The surface this binder covers is a shallow, mostly greasy patch with polar edges. One side is helical, with an aromatic ring, a proline, a histidine and an arginine. Strands supply leucine, isoleucine and valine, and a connecting loop offers a serine, a threonine and exposed backbone. The target is a putative PAS/PAC sensor protein from bacteria, and the chain shown may be only one of its domains. PAS domains are widespread sensory modules.

The binder is a nanobody, a single antibody domain that reaches its target through three loops, CDR1, CDR2 and CDR3. No laboratory measurement enters this account: the structures and the effects on binding are all computed predictions. Residues are counted sequentially along each chain, not by an antibody numbering scheme.

Target sequence: MTKAAMKTLSDMKQETDVPVVITDEQGFVTYVNDRFTSVFGWSMAEINGQIITVVIPEGFHAPHHLGFSRFLSTENSTILNHPLHLVGITKDGLEIQAEHLIMAEKHQGEWVFMAMLRPL

Starting nanobody sequence: QVQLQESGGGLVQAGDSLRLSCAASGRISDNYIVGWFRQAPGKEREFVAASIFGDYYADSVKGRFTISRNNAKNTVYLQMNSLKPEDTAVYYCVAVPVWAFADVGDADGYDYWGQGTQVTVSS

Co-folded model of the target and the binder:
């Protein structure tokens, strides 16, 4: 399977046309762009410091928490850097089908997780 | 909660083909990694194939086995061609949500396992 082109943290912070969210290694949101706010309903002020699972369907919260913990230990995951058609949840609870591109970078010994969430 | 049930195993001769099926009782979708592991007597569980955004195969089965899935029918398939005696094993259907960030080749990364179906390939 061909690997998607790598994107950097700088690339993510320059993106204006596709919703972007960035978290620390514990999964707490540190950045969203304006397009994310338009589509998912969270302003930067509202979502900063919230756990990323607020945009994930509730039935997947537990697997996500376990997976985050596993990744920090193993540093291996097949799903990174591959477009995935997944459901995201807006602030108002609406389900949005979106192409998720999830990436991770290590900065000064700590992971940063980044996602582009293109509505389908 | 997902329950998986394999079928289609059996005794065949080297060179034969078999198709394994895996019925899921809970909804599976593109939100799940699905796959197959196998275990020969006295050996560790071994990755065979997985499907998510693409298909992944162990080197020992590439070109001979094909994984597929039908999400509408909650079914996963493994088409096994050009079978060899070394393919003899219990084959397990596996699944885990994508959100679990699994590595497809890591048996410990899968939450749901079927009971297995025996495939025996005689020379």
């Amino acid at each position: 399977m061909t690997k998607a082109a790598m994107k950097t943290l700088s690339d993510m912070k320059q993106e204006t046309d596709v919703p972007v969210v960035i978290t620390d290694e514990q999964g707490f949101v540190t950045y969203v762009n304006d397009r994310f706010t338009s589509v998912f309903g969270w302003s930067m002020a509202e979502i900063n410091g919230q756990i990323i699972t607020v945009v994930i369907p509730e039935g997947f919260h537990a697997p996500h928490h376990l997976g985050f913990s596993r990744f920090l230990s193993t540093e291996n995951s097949t799903i990174l850097n591959h477009p995935l058609h997944l459901v995201g949840i807006t602030k108002d609870g609406l389900e949005i089908q979106a192409e998720h591109l999830i990436m991770a970078e290590k900065h000064q010994g700590e992971w940063v997780f980044m996602a582009m969430l293109r509505p389908l | 909660q997902v329950q998986l049930q394999e079928s289609g195993g059996g005794l065949v001769q080297a060179g034969d083909s078999l198709r394994l099926s895996c019925a899921a009782s809970g909804r599976i979708s593109d939100n799940y990694i699905v796959g197959w592991f196998r275990q020969a007597p006295g050996k560790e569980r071994e990755f065979v194939a997985a499907s998510i955004f693409g298909d992944y195969y162990a080197d020992s089965v590439k070109g001979r086995f094909t994984i597929s899935r039908n999400n509408a029918k909650n079914t996963v398939y493994l088409q096994m061609n050009s079978l060899k005696p070394e393919d003899t094993a219990v084959y397990y259907c596996v699944a885990v949500p994508v959100w679990a960030f699994a590595d497809v080749g890591d048996a410990d990364g899968y939450d749901y396992w079927g009971q297995g179906t025996q495939v025996t390939v005689s020379s």

In the starting design, CDR3 does most of the work. The binder's Trp99 is the centerpiece, lying among the target's Ile56, Phe60, His64, Leu86, His100 and Ile102. Binder residues Asn31 and Tyr32 in CDR1 meet the target's Phe60, while Ile52, Phe53 and Tyr56 in CDR2 reach the stretch from Thr78 to Leu84. This design is the first current lead.

## Trial 1: glycine in place of Tyr32

Of the two, the better predicted binder is the current lead, by a wide margin, and it stays. In CDR1, Tyr32 sets its aromatic ring against the target's Phe60. Gly32 has no side chain to offer, and the model can no longer place the residue reliably. The likely reason is the loss of that ring-to-ring contact.

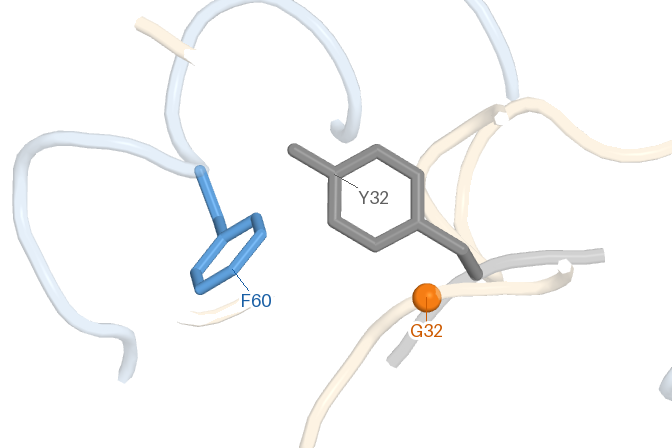
Glycine in place of Tyr32, with the old side chain in gray, the new residue in orange and the target's Phe60 in blue. The close-ups each come from a single predicted structure, whose polar contacts are dashed; the text follows the consensus of the predictions, so the two can differ.

## Trial 2: glutamate in place of Asp108

The Glu108 variant is predicted to bind the target about as well, and the current lead stays. Asp108, in CDR3, only grazes the target's Arg70, and Glu108 does the same. The replacement keeps the negative charge and adds a little length, so a small effect is unsurprising at the rim.

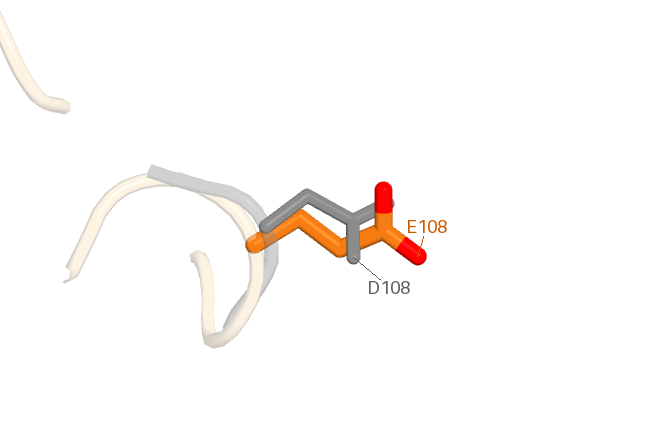
Glutamate in place of Asp108, with no target residue close enough to be drawn.

## Trial 3: methionine in place of Tyr56

The predicted effect on binding, judged against the current lead, is neutral, so the lead is unchanged. Tyr56, in CDR2, rests against the target's Thr78, whereas Met56 makes only marginal contact there. The binder's Asp103 also loses its hydrogen bond to Thr78. Presumably neither contact contributes much in this pose.

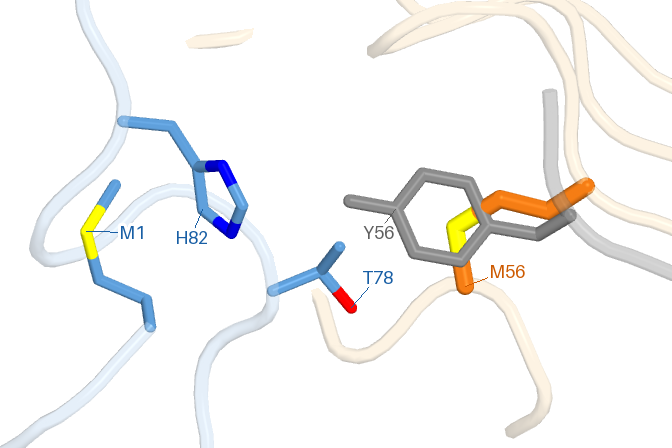
Methionine in place of Tyr56, near the target's Met1, Thr78 and His82.

## Trial 4: tyrosine in place of Val98

The model says this replacement greatly weakens the interface with the target, and the current lead stays. In CDR3, Val98 is a compact, nonpolar side chain seated against the target's Ile79 and Leu86. Tyr98 cannot be placed with confidence. Its much larger ring, with a polar hydroxyl, is probably a poor fit for a site that suits valine.

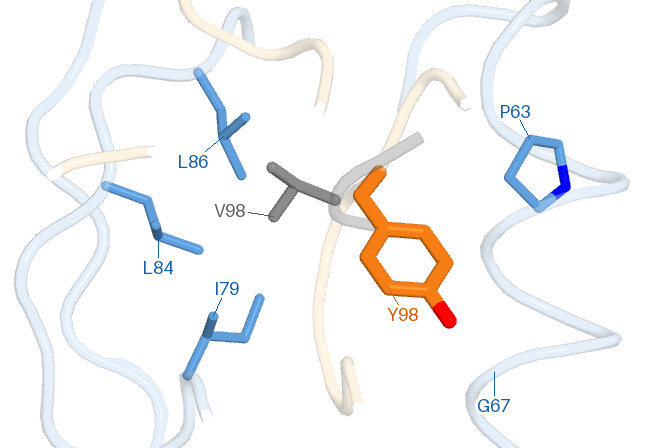
Tyrosine in place of Val98, near the target's Pro63, Gly67, Ile79, Leu84 and Leu86.

## Trial 5: glutamate in place of Val104

With glutamate tried here, predicted binding to the target drops sharply, and the current lead is kept. Val104, in CDR3, lies against the target's Thr78, and its backbone hydrogen-bonds to the same residue. With Glu104, the prediction no longer settles on a dependable arrangement. A longer, charged side chain in place of a small nonpolar one is the plausible cause.

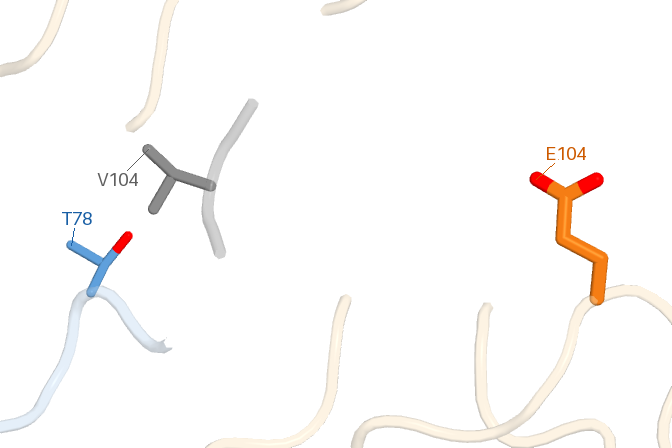
Glutamate in place of Val104, with the variant laid onto the earlier design's pose beside the target's Thr78.

## Trial 6: threonine in place of Phe53

Of the two, neither is the better predicted binder, and the current lead stays. In CDR2, Phe53 covers the target's His82 and Leu84, while the smaller Thr53 keeps only His82. Contacts also vanish elsewhere: Ile52 with Leu84, Phe101 with His64, and the hydrogen bond from Asp103 to Thr78. The contacts alone would suggest a loss, so they do not explain the even result.

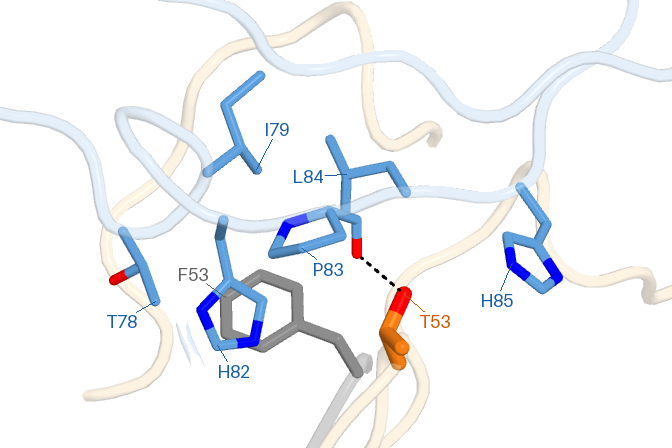
Threonine in place of Phe53, near the target's Thr78, Ile79, His82, Pro83, Leu84 and His85.

## Trial 7: serine in place of Asp103

The Ser103 variant is predicted to bind the target better, and it becomes the current lead. In CDR3, Asp103 touches the target's Asn76 and hydrogen-bonds to Thr78; Ser103 has no lasting contact of its own. Instead, the whole pose shifts. Asn31 gains the target's Val87, Val98 trades Ile79 for Leu84, and Trp99 gains Pro63, while Ile52 loses Leu84 and Tyr56 loses Thr78. The gain probably comes from this resettling, with a charge removed, rather than from the serine's own contacts.

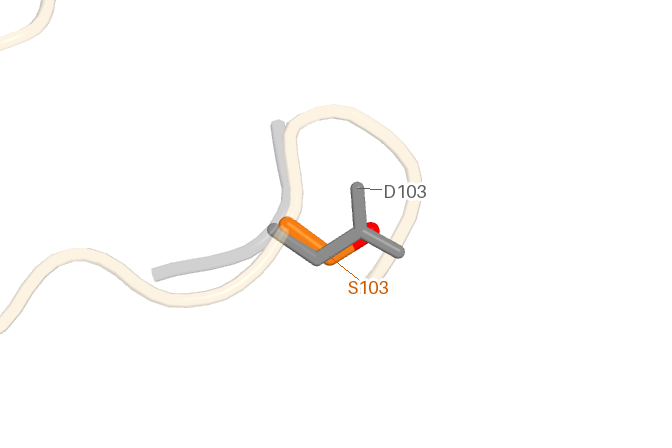
Serine in place of Asp103, with the old binder laid onto the new pose and no target residue close enough to be drawn.

## Trial 8: leucine in place of Ile52

The predicted effect on binding, judged against the current lead, is a large reduction, so the lead is retained. In the shifted pose, Ile52 in CDR2 has no lasting contact with the target, yet with Leu52 the model finds no trustworthy placement. The two side chains are equally greasy and similar in size. The contacts do not explain the result.

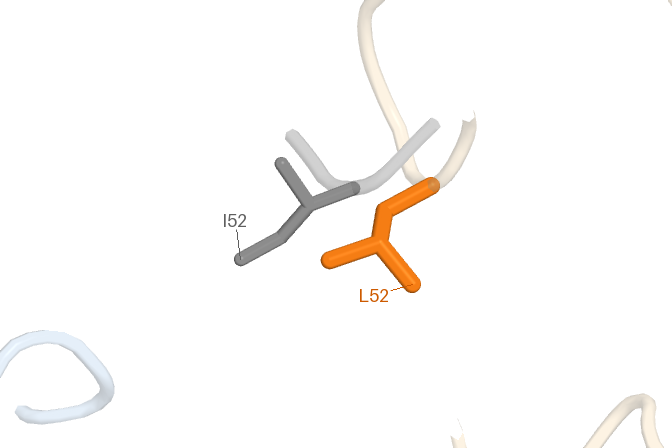
Leucine in place of Ile52, with the variant laid onto the earlier design's pose and no target residue close enough to be drawn.

## Trial 9: tyrosine in place of Phe53

The model says this replacement leaves the interface with the target intact, and the current lead stays. Phe53 now lies against the target's Thr78, Ile79, His82 and Leu84. Tyr53 keeps His82 and Leu84, adds Met1, and hydrogen-bonds to the backbone of Thr78. The aromatic ring is preserved, and the new polar contact may offset what is lost.

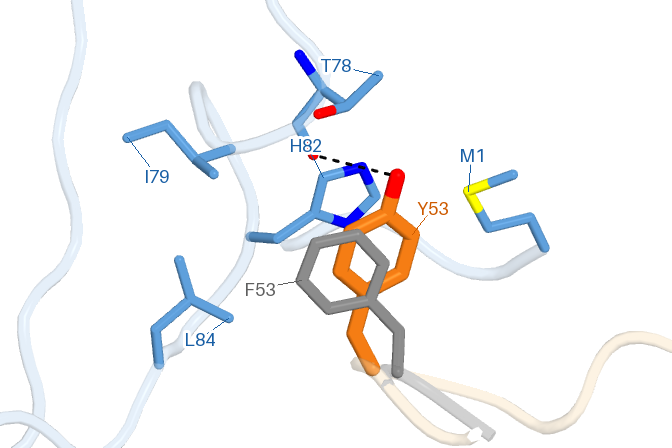
Tyrosine in place of Phe53, near the target's Met1, Thr78, Ile79, His82 and Leu84.

## Trial 10: phenylalanine in place of Asn31

With phenylalanine tried here, predicted binding to the target falls steeply, and the current lead is kept. Asn31, in CDR1, nestles against the target's Phe60, Leu86 and Val87, and its side chain hydrogen-bonds to the backbone of Val87. Phe31 finds no convincing position. It is bulkier and cannot make that hydrogen bond, which likely accounts for the loss.

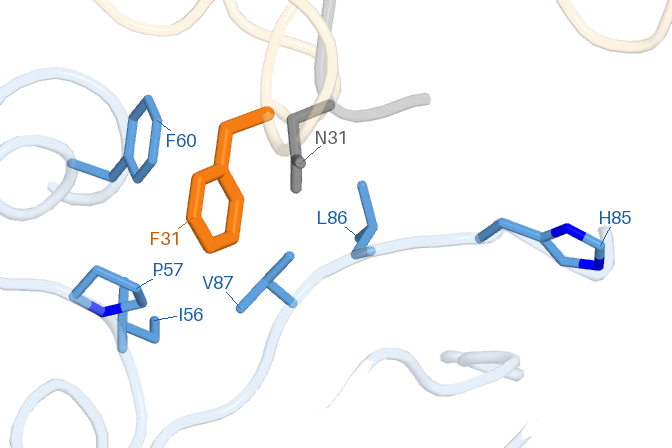
Phenylalanine in place of Asn31, near the target's Ile56, Pro57, Phe60, His85, Leu86 and Val87.

## Trial 11: aspartate in place of Phe101

Of the two, the better predicted binder is the Asp101 variant, which becomes the current lead. Phe101, in CDR3, touches only the target's Thr78 in the shifted pose. Asp101 lies against Gly67, Ser77 and Ile79, and hydrogen-bonds to Ser77 and to the backbone of Thr78 and Ile79. Phe53 gives up Ile79 and Ala102 gives up Arg70. A small, polar side chain apparently suits this hydrogen-bonding loop better than a greasy ring.

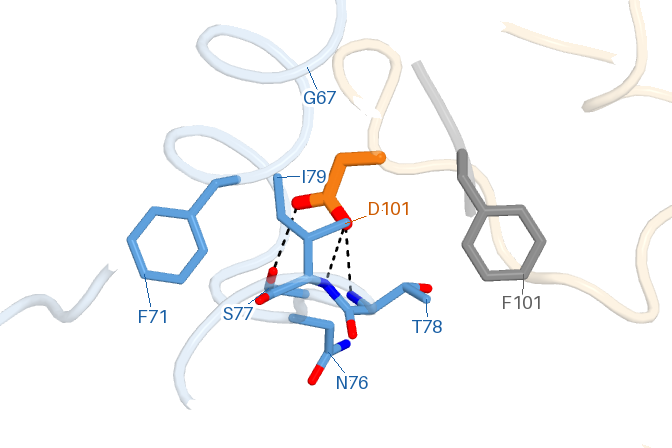
Aspartate in place of Phe101, near the target's Gly67, Phe71, Asn76, Ser77, Thr78 and Ile79.

## Trial 12: lysine in place of Phe53

The Lys53 variant is predicted to bind the target worse, and the current lead stays. Phe53 covers the target's Thr78, His82 and Leu84; Lys53 merely brushes Pro83 and Leu84. Trp99 gains Ile79, but Val98 loses Leu84. A flexible, charged chain is probably a weak substitute for an aromatic ring over this surface.

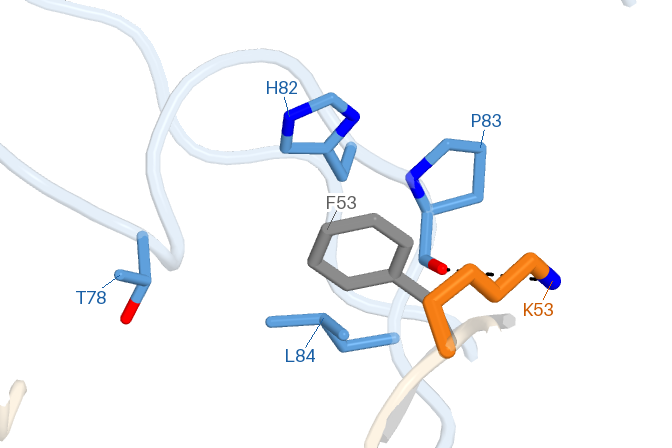
Lysine in place of Phe53, near the target's Thr78, His82, Pro83 and Leu84.

## Trial 13: valine in place of Asn31

The predicted effect on binding, judged against the current lead, is a large reduction, and the lead holds its place. Val31 still meets the target's Phe60 but loses Leu86, Val87 and the hydrogen bond to the backbone of Val87. Valine is not bulky, so size alone cannot explain the failures at this position. The missing hydrogen bond is the likelier common thread.

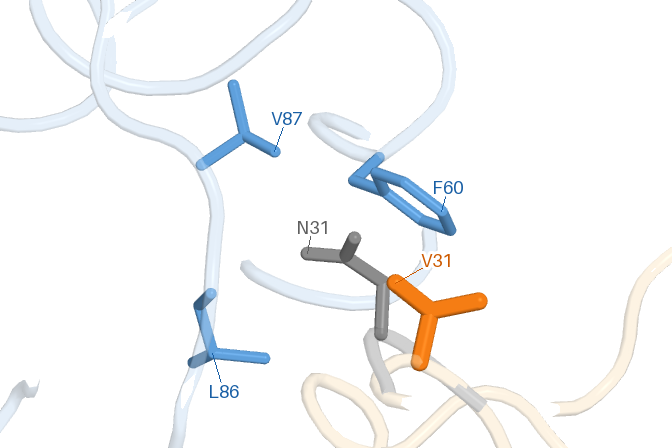
Valine in place of Asn31, near the target's Phe60, Leu86 and Val87.

## Trial 14: lysine in place of Asn31

The model says this replacement severely weakens the interface with the target, so the current lead stays. Asn31's contacts with Phe60, Leu86 and Val87 have no dependable counterpart, because Lys31 cannot be placed with confidence. Lysine is polar, but it is also long and charged, which probably suits these nonpolar neighbors poorly.

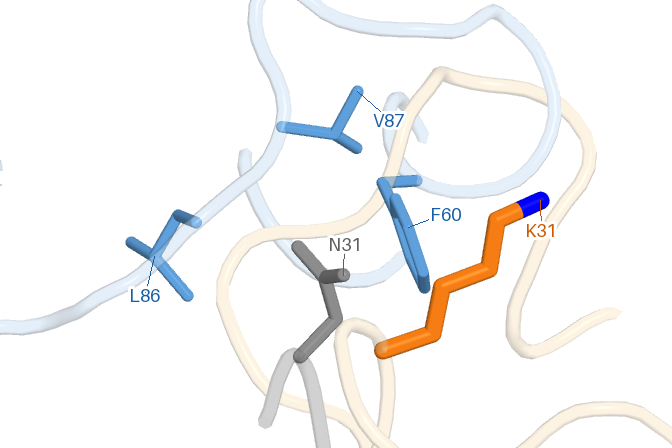
Lysine in place of Asn31, with the variant laid onto the earlier design's pose near the target's Phe60, Leu86 and Val87.

## Trial 15: valine in place of Ala102

With valine tried here, predicted binding to the target holds steady, and the current lead is unchanged. In CDR3, Ala102 serves the interface through its backbone, which hydrogen-bonds to the target's Thr78. Val102 keeps that bond. The slightly larger nonpolar side chain seems to be accommodated without benefit.

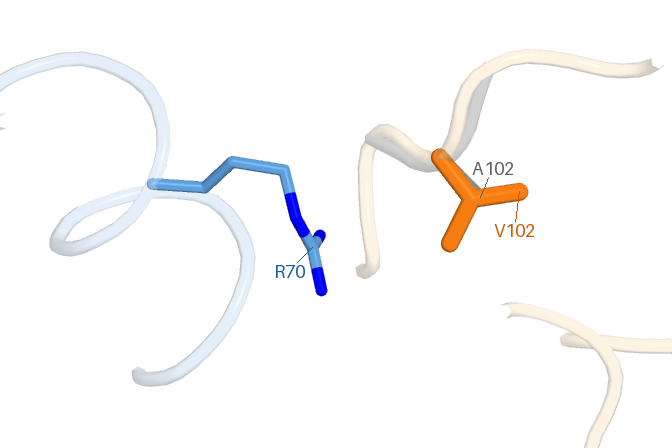
Valine in place of Ala102, near the target's Arg70.

## Trial 16: isoleucine in place of Phe53

Of the two, the better predicted binder is the current lead, which stays. Ile53 keeps the target's His82 and Leu84 but loses Thr78. Elsewhere, Asp101 gains a hydrogen bond to Thr78 and Val98 loses Leu84. Isoleucine is greasy but smaller and not aromatic, which may be why it falls short of phenylalanine.

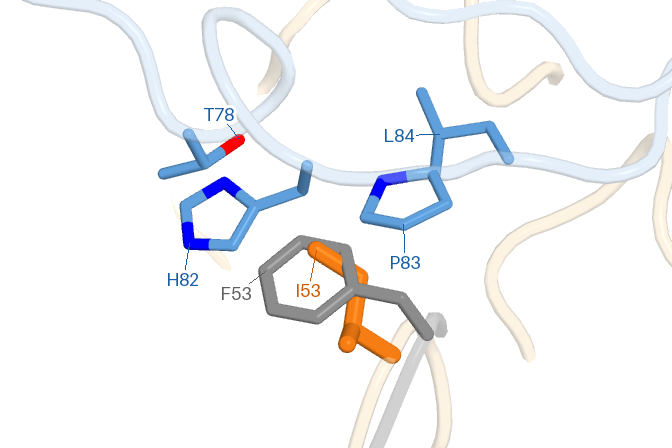
Isoleucine in place of Phe53, near the target's Thr78, His82, Pro83 and Leu84.

## Trial 17: glutamine in place of Ala100

The Gln100 variant is predicted to bind the target about as well, and the current lead stays. Ala100, in CDR3, sits against the target's Pro63 while its backbone hydrogen-bonds to Arg70. Gln100 preserves both and adds Leu66, though Asp101 loses Gly67. The extra reach appears to bring no net gain.

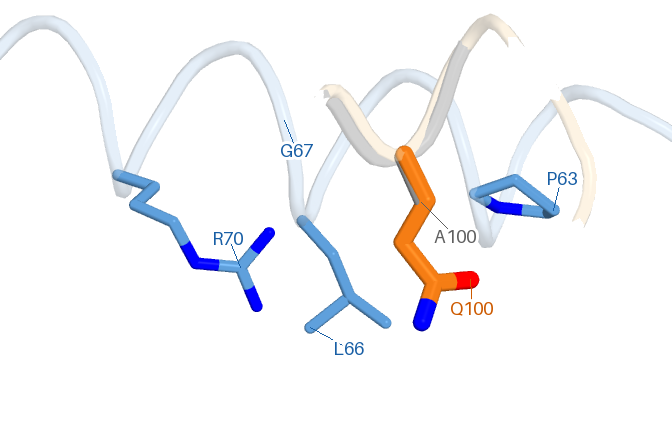
Glutamine in place of Ala100, near the target's Pro63, Leu66, Gly67 and Arg70.

## Trial 18: proline in place of Ala100

The predicted effect on binding, judged against the current lead, is a large reduction, and the lead stays. Ala100's contact with Pro63 and its backbone hydrogen bond to Arg70 give way to an arrangement the model cannot settle. Proline's ring restricts the backbone, so it probably disturbs a position that relies on backbone bonding.

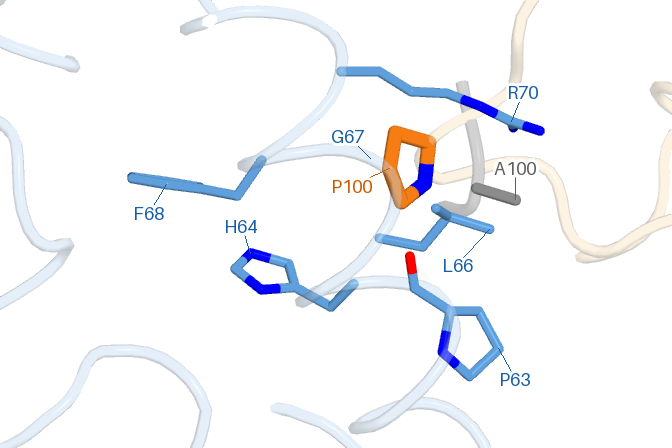
Proline in place of Ala100, with the variant laid onto the earlier design's pose near the target's Pro63, His64, Leu66, Gly67, Phe68 and Arg70.

## The best design

The overall best is the lead from Trial 11, with serine in place of Asp103 and aspartate in place of Phe101. It is predicted to bind far better than the starting design, through an interface modeled with confidence.

Final nanobody sequence: QVQLQESGGGLVQAGDSLRLSCAASGRISDNYIVGWFRQAPGKEREFVAASIFGDYYADSVKGRFTISRNNAKNTVYLQMNSLKPEDTAVYYCVAVPVWADASVGDADGYDYWGQGTQVTVSS

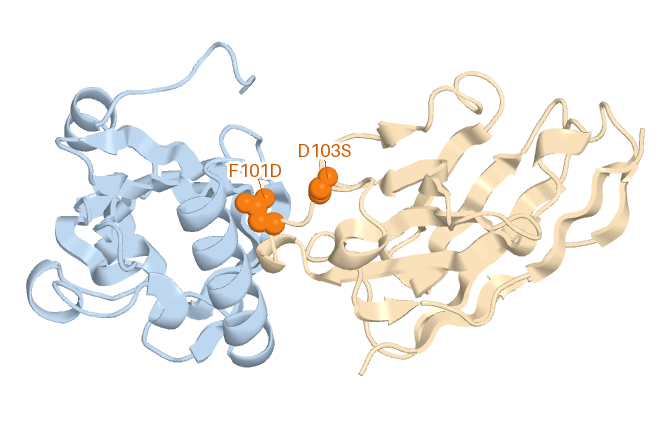
The whole final complex, with the target in pale blue, the binder in pale orange and the side chains that differ from the start as orange spheres.

## What this target wants from a binder

The predictions favor a greasy core with precise polar contacts around it. The binder's Trp99 has the broadest contact, reaching the target's Ile56, Phe60, Pro63, His64, Leu86, His100 and Ile102; it was never varied, so its importance is inferred from contacts alone. Beside it, position 98 favors compact valine over tyrosine.

In CDR1, asparagine at position 31 looks hard to replace: phenylalanine, valine and lysine all fare far worse. Position 32 needs more than glycine, and tyrosine's ring serves it well. In CDR2, position 53 favors an aromatic side chain, phenylalanine or tyrosine. Lysine and isoleucine are worse there, although threonine held even in the earlier pose. Position 52 is best left as isoleucine, for reasons the contacts do not show.

Facing the target's loop from Ser77 to Ile79, position 101 favors aspartate, which can hydrogen-bond there. A negative charge is not welcome everywhere nearby: serine is preferred to aspartate at 103, and glutamate at 104 is strongly disfavored. Since aspartate at 101 was tried only with serine already at 103, its value without that change is unknown.

Positions 100 and 102 contribute backbone hydrogen bonds. Position 100 tolerates glutamine but not proline, and 102 tolerates valine. Positions 56 and 108 accepted methionine and glutamate in the starting design, which suggests some freedom at the edges. The predictions favor spending that freedom there, while protecting Trp99, Asn31 and the backbone contacts of CDR3.